Shaping a minibinder against a putative nuclease

The starting design is a 72-residue minibinder with three helices, whose second and third lie against the target, a putative nuclease (possibly just one domain of it).

Target: MATTPEGRVKNRLKAMLKKLNVWYYMPQAGPFGRAGIPDLILIVEGRFVGVECKADRRKKPTPLQVTAMQQIEDAGGKCFVVCDYDTQDELERWITDASDTEGSRFST

Starting binder: EDYEEIFDEALKMATEISSAEDLDPEAKKAIEQFKKFFDRYEDKADDPKKRILFEWAIEIFKEILAEWEKEQ

Backbone model:
Amino acid sequence: MATTPEGRVKNRLKAMLKKLNVWYYMPQAGPFGRAGIPDLILIVEGRFVGVECKADRRKKPTPLQVTAMQQIEDAGGKCFVVCDYDTQDELERWITDASDTEGSRFST
Amino acid sequence: EDYEEIFDEALKMATEISSAEDLDPEAKKAIEQFKKFFDRYEDKADDPKKRILFEWAIEIFKEILAEWEKEQ
């Protein structure tokens, strides 16, 4: 019942983030008066990261979601769309790379 | 608006809470990342394109602090 295809993607993603000890936040519906905010917000070594979850590769972000993700990236953050193991692995590698370089490569 | 003053107050609260003996490990992790975020973007606060990210980050940070205060 409560587990939709997108919800299964979200649950698997949350498990990976907990394994990596990464803090995340899930905004409530329409928080802060802005439509299109990503499903999860992370902060990794000080970078604001937006993650949009979709049930599969055929599901596209809405125009509002695309706009919000562009705003995050324009501000120096980073965004991902996670819908399967490959896209989750891409996020995992990015997080691991950011954490492994104790800031000398990412500071500044 | 006056984001530097808001930054300073948020950092003071985070510092006071982080020195509390019963701070939840998840709260500590969140507070450390927000301190790094605010430090990373400190001199970019006047860019309109970055303002929305600051607004979101500050609102989330305040919600986290309020949640931890209720648990005390």
């Amino acid at each position: 019942m409560a587990t939709t295809p997108e919800g299964r993607v979200k649950n698997r993603l949350k498990a990976m983030l907990k394994k990596l000890n990464v803090w995340y936040y899930m905004p409530q519906a329409g928080p802060f008066g802005r439509a299109g905010i990503p499903d999860l917000i992370l902060i990794v070594e000080g970078r604001f990261v937006g993650v949009e979850c979709k049930a599969d590769r055929r599901k596209k972000p809405t125009p509002l979601q695309v706009t919000a993700m562009q705003q995050i990236e324009d501000a120096g953050g980073k965004c991902f769309v996670v819908c399967d193991y490959d896209t989750q692995d891409e996020l995992e590698r990015w997080i691991t790379d950011a954490s492994d370089t104790e800031g000398s490569r990412f500071s500044t | 608006e006056d984001y530097e003053e808001i930054f300073d107050e948020a950092l003071k609260m985070a510092t006071e809470i982080s020195s509390a003996e019963d701070l939840d490990p998840e709260a500590k992790k969140a507070i450390e990342q927000f301190k790094k975020f605010f430090d990373r973007y400190e001199d970019k606060a006047d860019d309109p394109k970055k303002r929305i990210l600051f607004e979101w980050a500050i609102e989330i940070f305040k919600e986290i602090l309020a949640e931890w205060e209720k648990e005390q």

The structures, and every rise, fall or lack of change in binding, are estimated by computation rather than measured.

Binder A30, F34, I60 and I64 gather around target W23, in a loop. Binder F37, L53 and W56 cover target F48, a strand residue in a nonpolar patch with I43 and I72. Binder Q33, K36 and Y41 add polar contacts. Each step alters the parent sequence, the best design so far.

1. Q: What does K29L/W56L do, with a leucine in each contacting helix?

A: Predicted binding is improved, and this becomes the parent sequence. Binder L29 gives up lysine's hydrogen bond to target N21 but rests against N21, V22 and W23. Binder L56 keeps target I37, F48 and I72 while leaving F32 and R34. Aliphatic side chains may fit these largely nonpolar surfaces better, though neither substitution is tested alone.

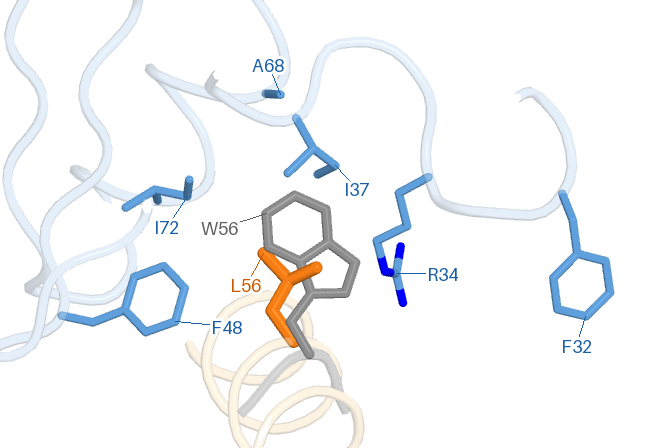
W56L beside target F32, R34, I37, F48 and I72, with the old side chain gray, the new one orange and target residues blue. The close-ups each come from a single predicted structure, whose polar contacts are dashed; some don't hold up in repeat predictions, and the text doesn't count them.

2. Q: How does Q33M/F37Y/I64L fare?

A: Predicted binding is greatly reduced, and the model cannot place the binder reliably. In the parent, Q33 hydrogen-bonds to the backbone of target E45 and G46, F37 covers target I43 and F48, and I64 touches target W23. A tyrosine hydroxyl could be costly on that nonpolar patch, but without a dependable structure the cause stays open.

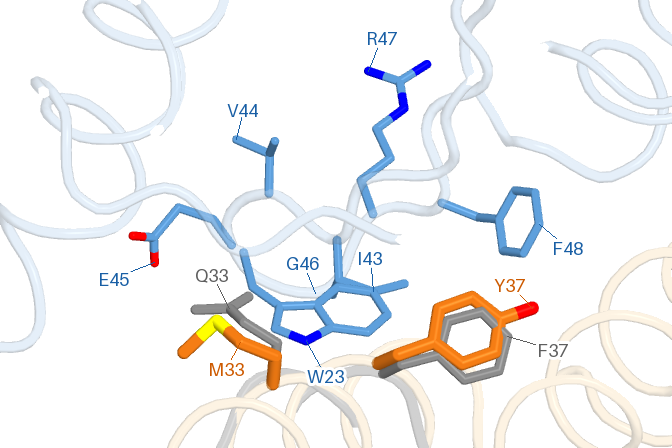
F37Y and Q33M near target I43, E45, G46 and F48.

3. Q: What follows from E9A/L53I/F54I/L56M?

A: The substitutions improve predicted binding, and all are carried forward. Binder I53 adds target I72 to leucine's contacts with F48 and A75. Binder M56 holds target F48 and I72 and exchanges I37 for R34. Positions 9 and 54 make no lasting target contact. Binder R40 and Y41 gain hydrogen bonds to the backbone of target G46 and A75, respectively, suggesting that the helices settle more snugly.

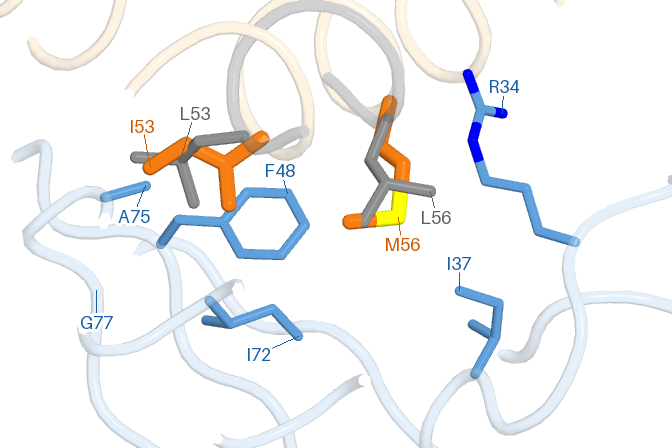
L56M and L53I among target R34, I37, F48, I72 and A75.

4. Q: And A30L/F34Y/K49E/I60L?

A: Here predicted binding is reduced. Binder L30 still meets target W23 and L60 adds target F32, but Y34 loses W23, as does the unchanged L29. Binder E49 brings a negative charge close to target D74. Crowding around the tryptophan and charge repulsion are both plausible costs.

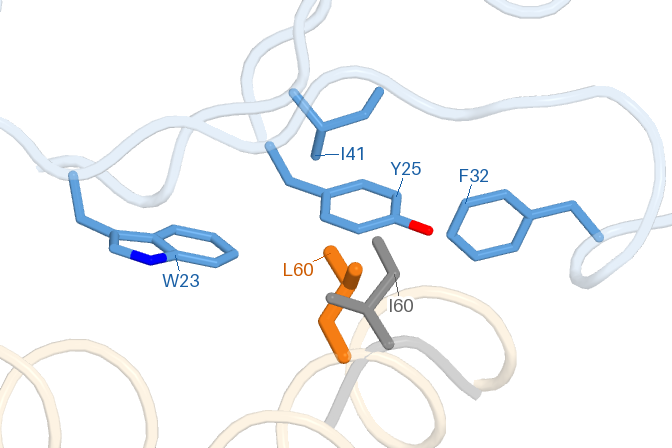
I60L beside target W23, Y25, F32 and I41.

5. Q: Where does A30D/F34L/I52T lead?

A: To greatly reduced predicted binding. Binder D30 hydrogen-bonds to target W23, but L34 no longer holds W23 or I43, and I60 also slips off W23. Binder T52 keeps isoleucine's contact with target Q71. A hydrogen bond seems a poor trade for nonpolar cover around the tryptophan.

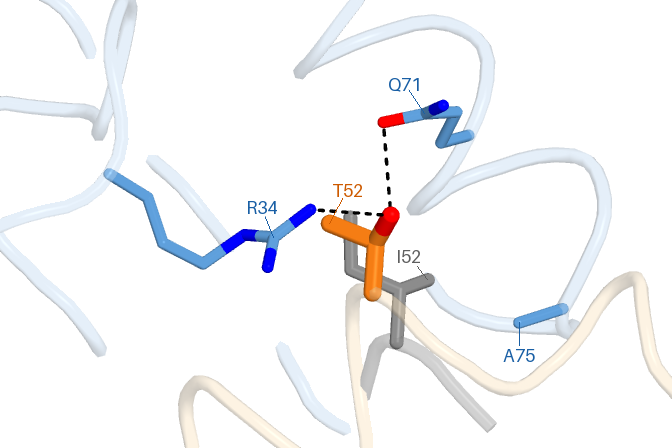
I52T near target R34, Q71 and A75.

6. Q: What happens with the aromatic substitutions L29W/K50W/I53Y?

A: Predicted binding is sharply reduced. All keep their target neighbors; binder W29 adds target V22, and Y53 hydrogen-bonds to the backbone of target F48. However, binder Q33 loses its backbone hydrogen bonds and K36 no longer lies against target E45. The larger rings may shift the binder out of register.

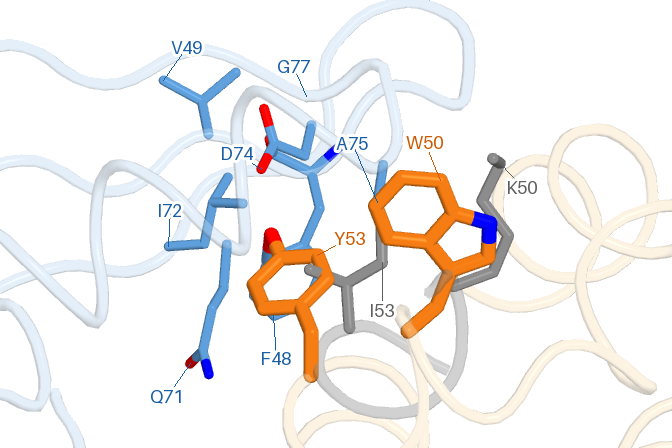
I53Y and K50W near target F48, I72, D74 and A75.

7. Q: What is the effect of L29P/A57I?

A: It reduces predicted binding. Binder P29 leaves target W23 and only grazes N21, and proline can distort a helix. Binder I57 reaches target I43 and F48, where alanine had just brushed F48. Meanwhile binder F37 loses F48, so the added bulk may simply displace an existing contact.

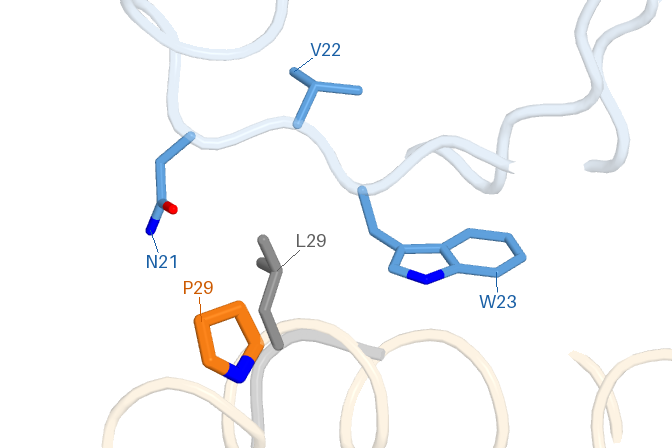
L29P beside target N21, V22 and W23.

8. Q: How does A30E/Q33M/M56V compare with the parent sequence?

A: Predicted binding is reduced by a wide margin. Binder E30 hydrogen-bonds to target W23, while L29 loses both W23 and N21. Binder M33 touches target W23 and I43 but cannot make glutamine's hydrogen bonds. The shorter V56 meets target F32 and F48, abandoning R34 and I72. Both helices probably fit less well.

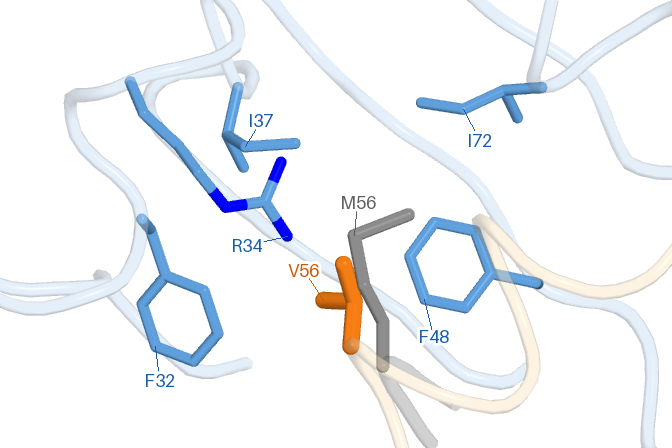
M56V among target F32, R34, F48 and I72.

9. Q: What comes of the charged substitutions Q33K/Y41E/E63K?

A: Reduced predicted binding. Binder K33 stays on target I43 without bonding to the backbone nearby. Binder E41 loses tyrosine's hydrogen bond to target A75, and K63 loses glutamate's to target Y25. Binder K50 picks up a bond to the A75 backbone, apparently too little to compensate.

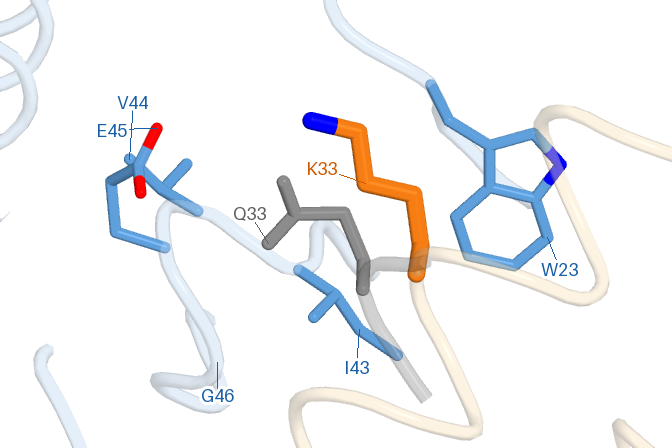
Q33K near target I43, V44, E45 and G46.

10. Q: What about F37Y/R40H/K50R/E55R?

A: Predicted binding is strongly reduced. Binder Y37 keeps target I43 and F48 but leaves G46. Binder H40 touches target G46 and F106 without arginine's backbone hydrogen bonds, and R50 stays on target A75. The charge reversal at binder position 55 removes a salt bridge to target R34. F37Y also featured in the large loss of step 2, which casts suspicion on it without isolating it.

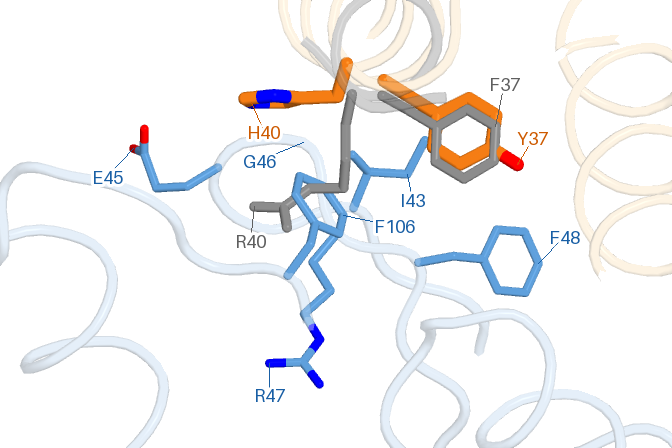
F37Y and R40H near target I43, G46, F48 and F106.

11. Q: What does shortening side chains with Q33A/E63D do?

A: Predicted binding is essentially unchanged, and the parent sequence stays. Binder A33 still touches target I43, without the hydrogen bonds to E45 and G46. Binder D63 preserves the bond to target Y25. Glutamine's bonds thus look dispensable, and their loss alone is unlikely to explain steps 2, 8 and 9.

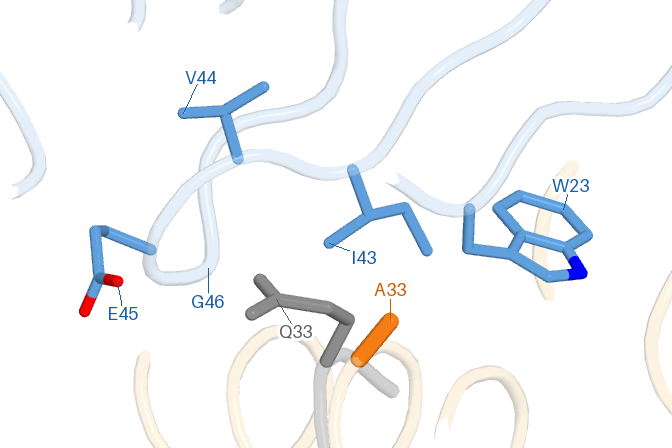
Q33A near target I43, V44, E45 and G46.

12. Q: How does L29M/Y41F/E59D turn out?

A: Predicted binding is reduced. Binder M29 keeps leucine's partners, target N21 and W23. Lacking the hydroxyl, binder F41 cannot hydrogen-bond to target A75, and R40 loses its bond to target G46. Binder D59 trades a salt bridge with target R34 for contact with F32. The missing polar links may account for the decline.

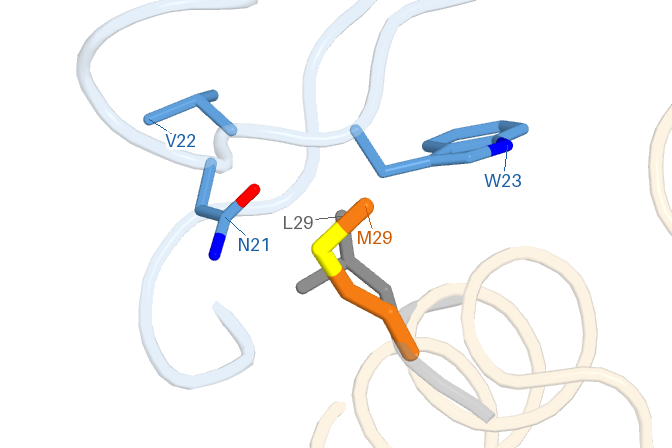
L29M beside target N21, V22 and W23.

13. Q: What results from A30E/F34L/M56S?

A: A steep reduction in predicted binding, with no trustworthy placement of the binder. In the parent, A30 and F34 sit against target W23, and M56 spans target F48 and I72. A charge, a missing ring and a small polar serine plausibly undermine both nonpolar patches at once.

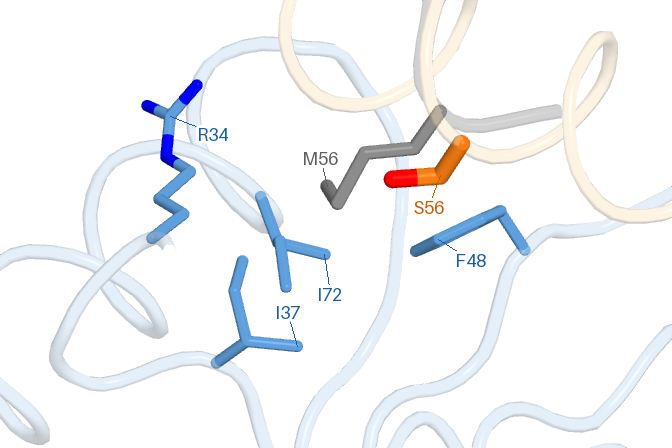
M56S near target R34, I37, F48 and I72.

14. Q: What does D2S/A10S/D39I do, in a loop, the first helix and the second helix?

A: Predicted binding is improved, making this the parent sequence. None of these binder positions has a lasting target contact before or after, so contacts do not explain the gain. Removing negative charge or altering the binder's own fold might contribute.

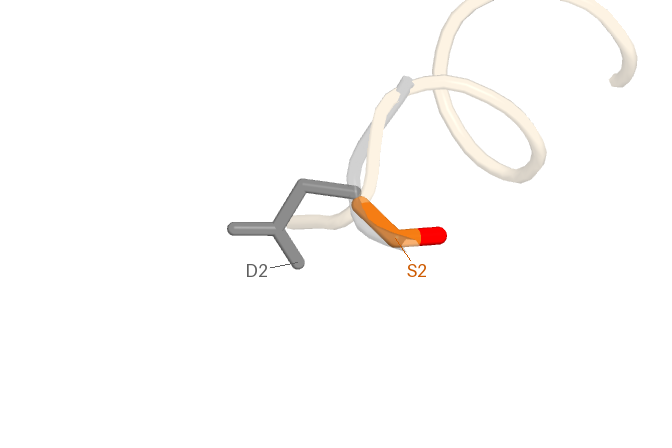
D2S, with no target residue near enough to be drawn.

15. Q: How does L29V/K50R/I53K fare?

A: It leaves predicted binding greatly reduced. Binder V29 keeps target W23 but loses N21, and R50 only skims target A75. Binder K53 loses target I72 and hydrogen-bonds to the A75 backbone, while Y41 loses its own bond there. A charge beside target F48 is probably expensive, since it must shed water.

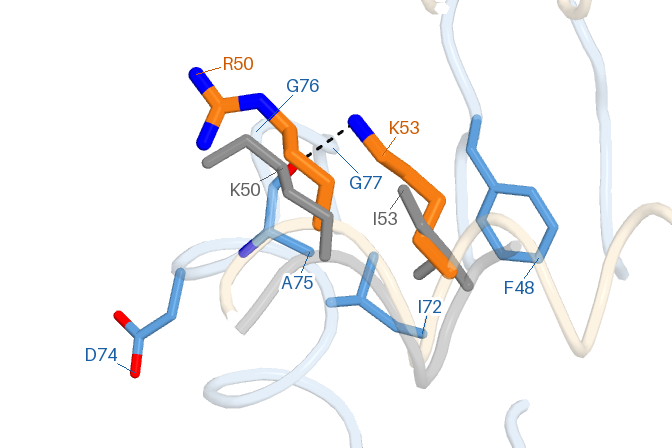
I53K and K50R near target F48, I72, D74 and A75.

16. Q: And E26N/E59D/E63D?

A: Predicted binding is about the same, so the parent sequence is retained. Binder N26 brushes target W23, where glutamate had no lasting contact. Binder D59 touches target F32, as E59 does in this parent, and D63 keeps the hydrogen bond to target Y25. Shorter acids seem adequate here, which points away from E59D as the main cost in step 12.

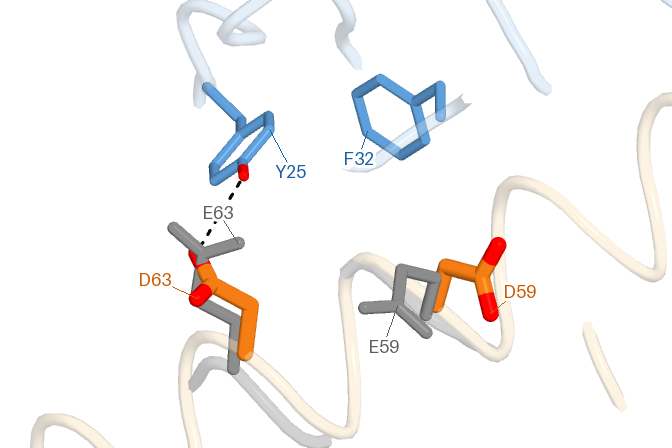
E59D and E63D beside target Y25 and F32.

The best design comes from step 14 and carries D2S/E9A/A10S/K29L/D39I/L53I/F54I/W56M. Its predicted binding is greatly improved over the start, and its interface is modelled with confidence.

Final binder: ESYEEIFDASLKMATEISSAEDLDPEAKLAIEQFKKFFIRYEDKADDPKKRIIIEMAIEIFKEILAEWEKEQ

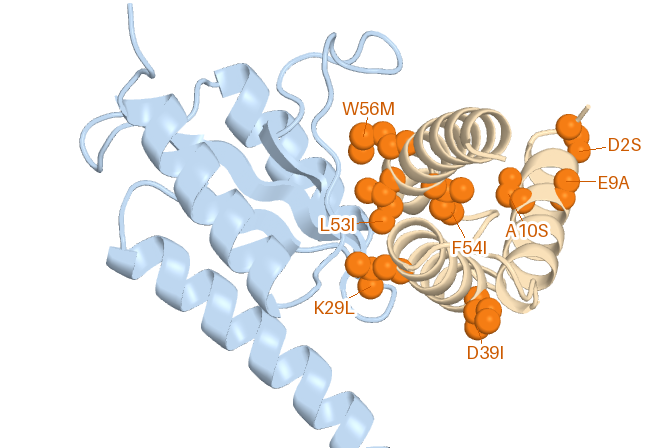
The final complex, target pale blue and binder pale orange, with side chains that differ from the start as orange spheres.

What does this target want? The predictions favor nonpolar cover for target W23: leucine at binder position 29, a small alanine at 30, phenylalanine at 34, and isoleucines at 60 and 64. Over target I43, F48 and I72, they favor binder F37 and medium-sized nonpolar side chains, I53 and M56.

Around these patches, the favored design pairs binder Y41 with the backbone of target A75, K36 with target E45, and E55 with target R34. Either acid at binder position 63 can reach target Y25, and positions 26, 33 and 59 tolerate some shortening.

Because substitutions come in groups, the cautions are inferences. The predictions disfavor bulk or charge at binder position 30, replacing F34, tyrosine at 37, proline at 29, lysine or tyrosine at 53, valine or serine at 56, and losing the hydroxyl at 41. Above all, they disfavor adding a hydrogen bond at the expense of the nonpolar fit.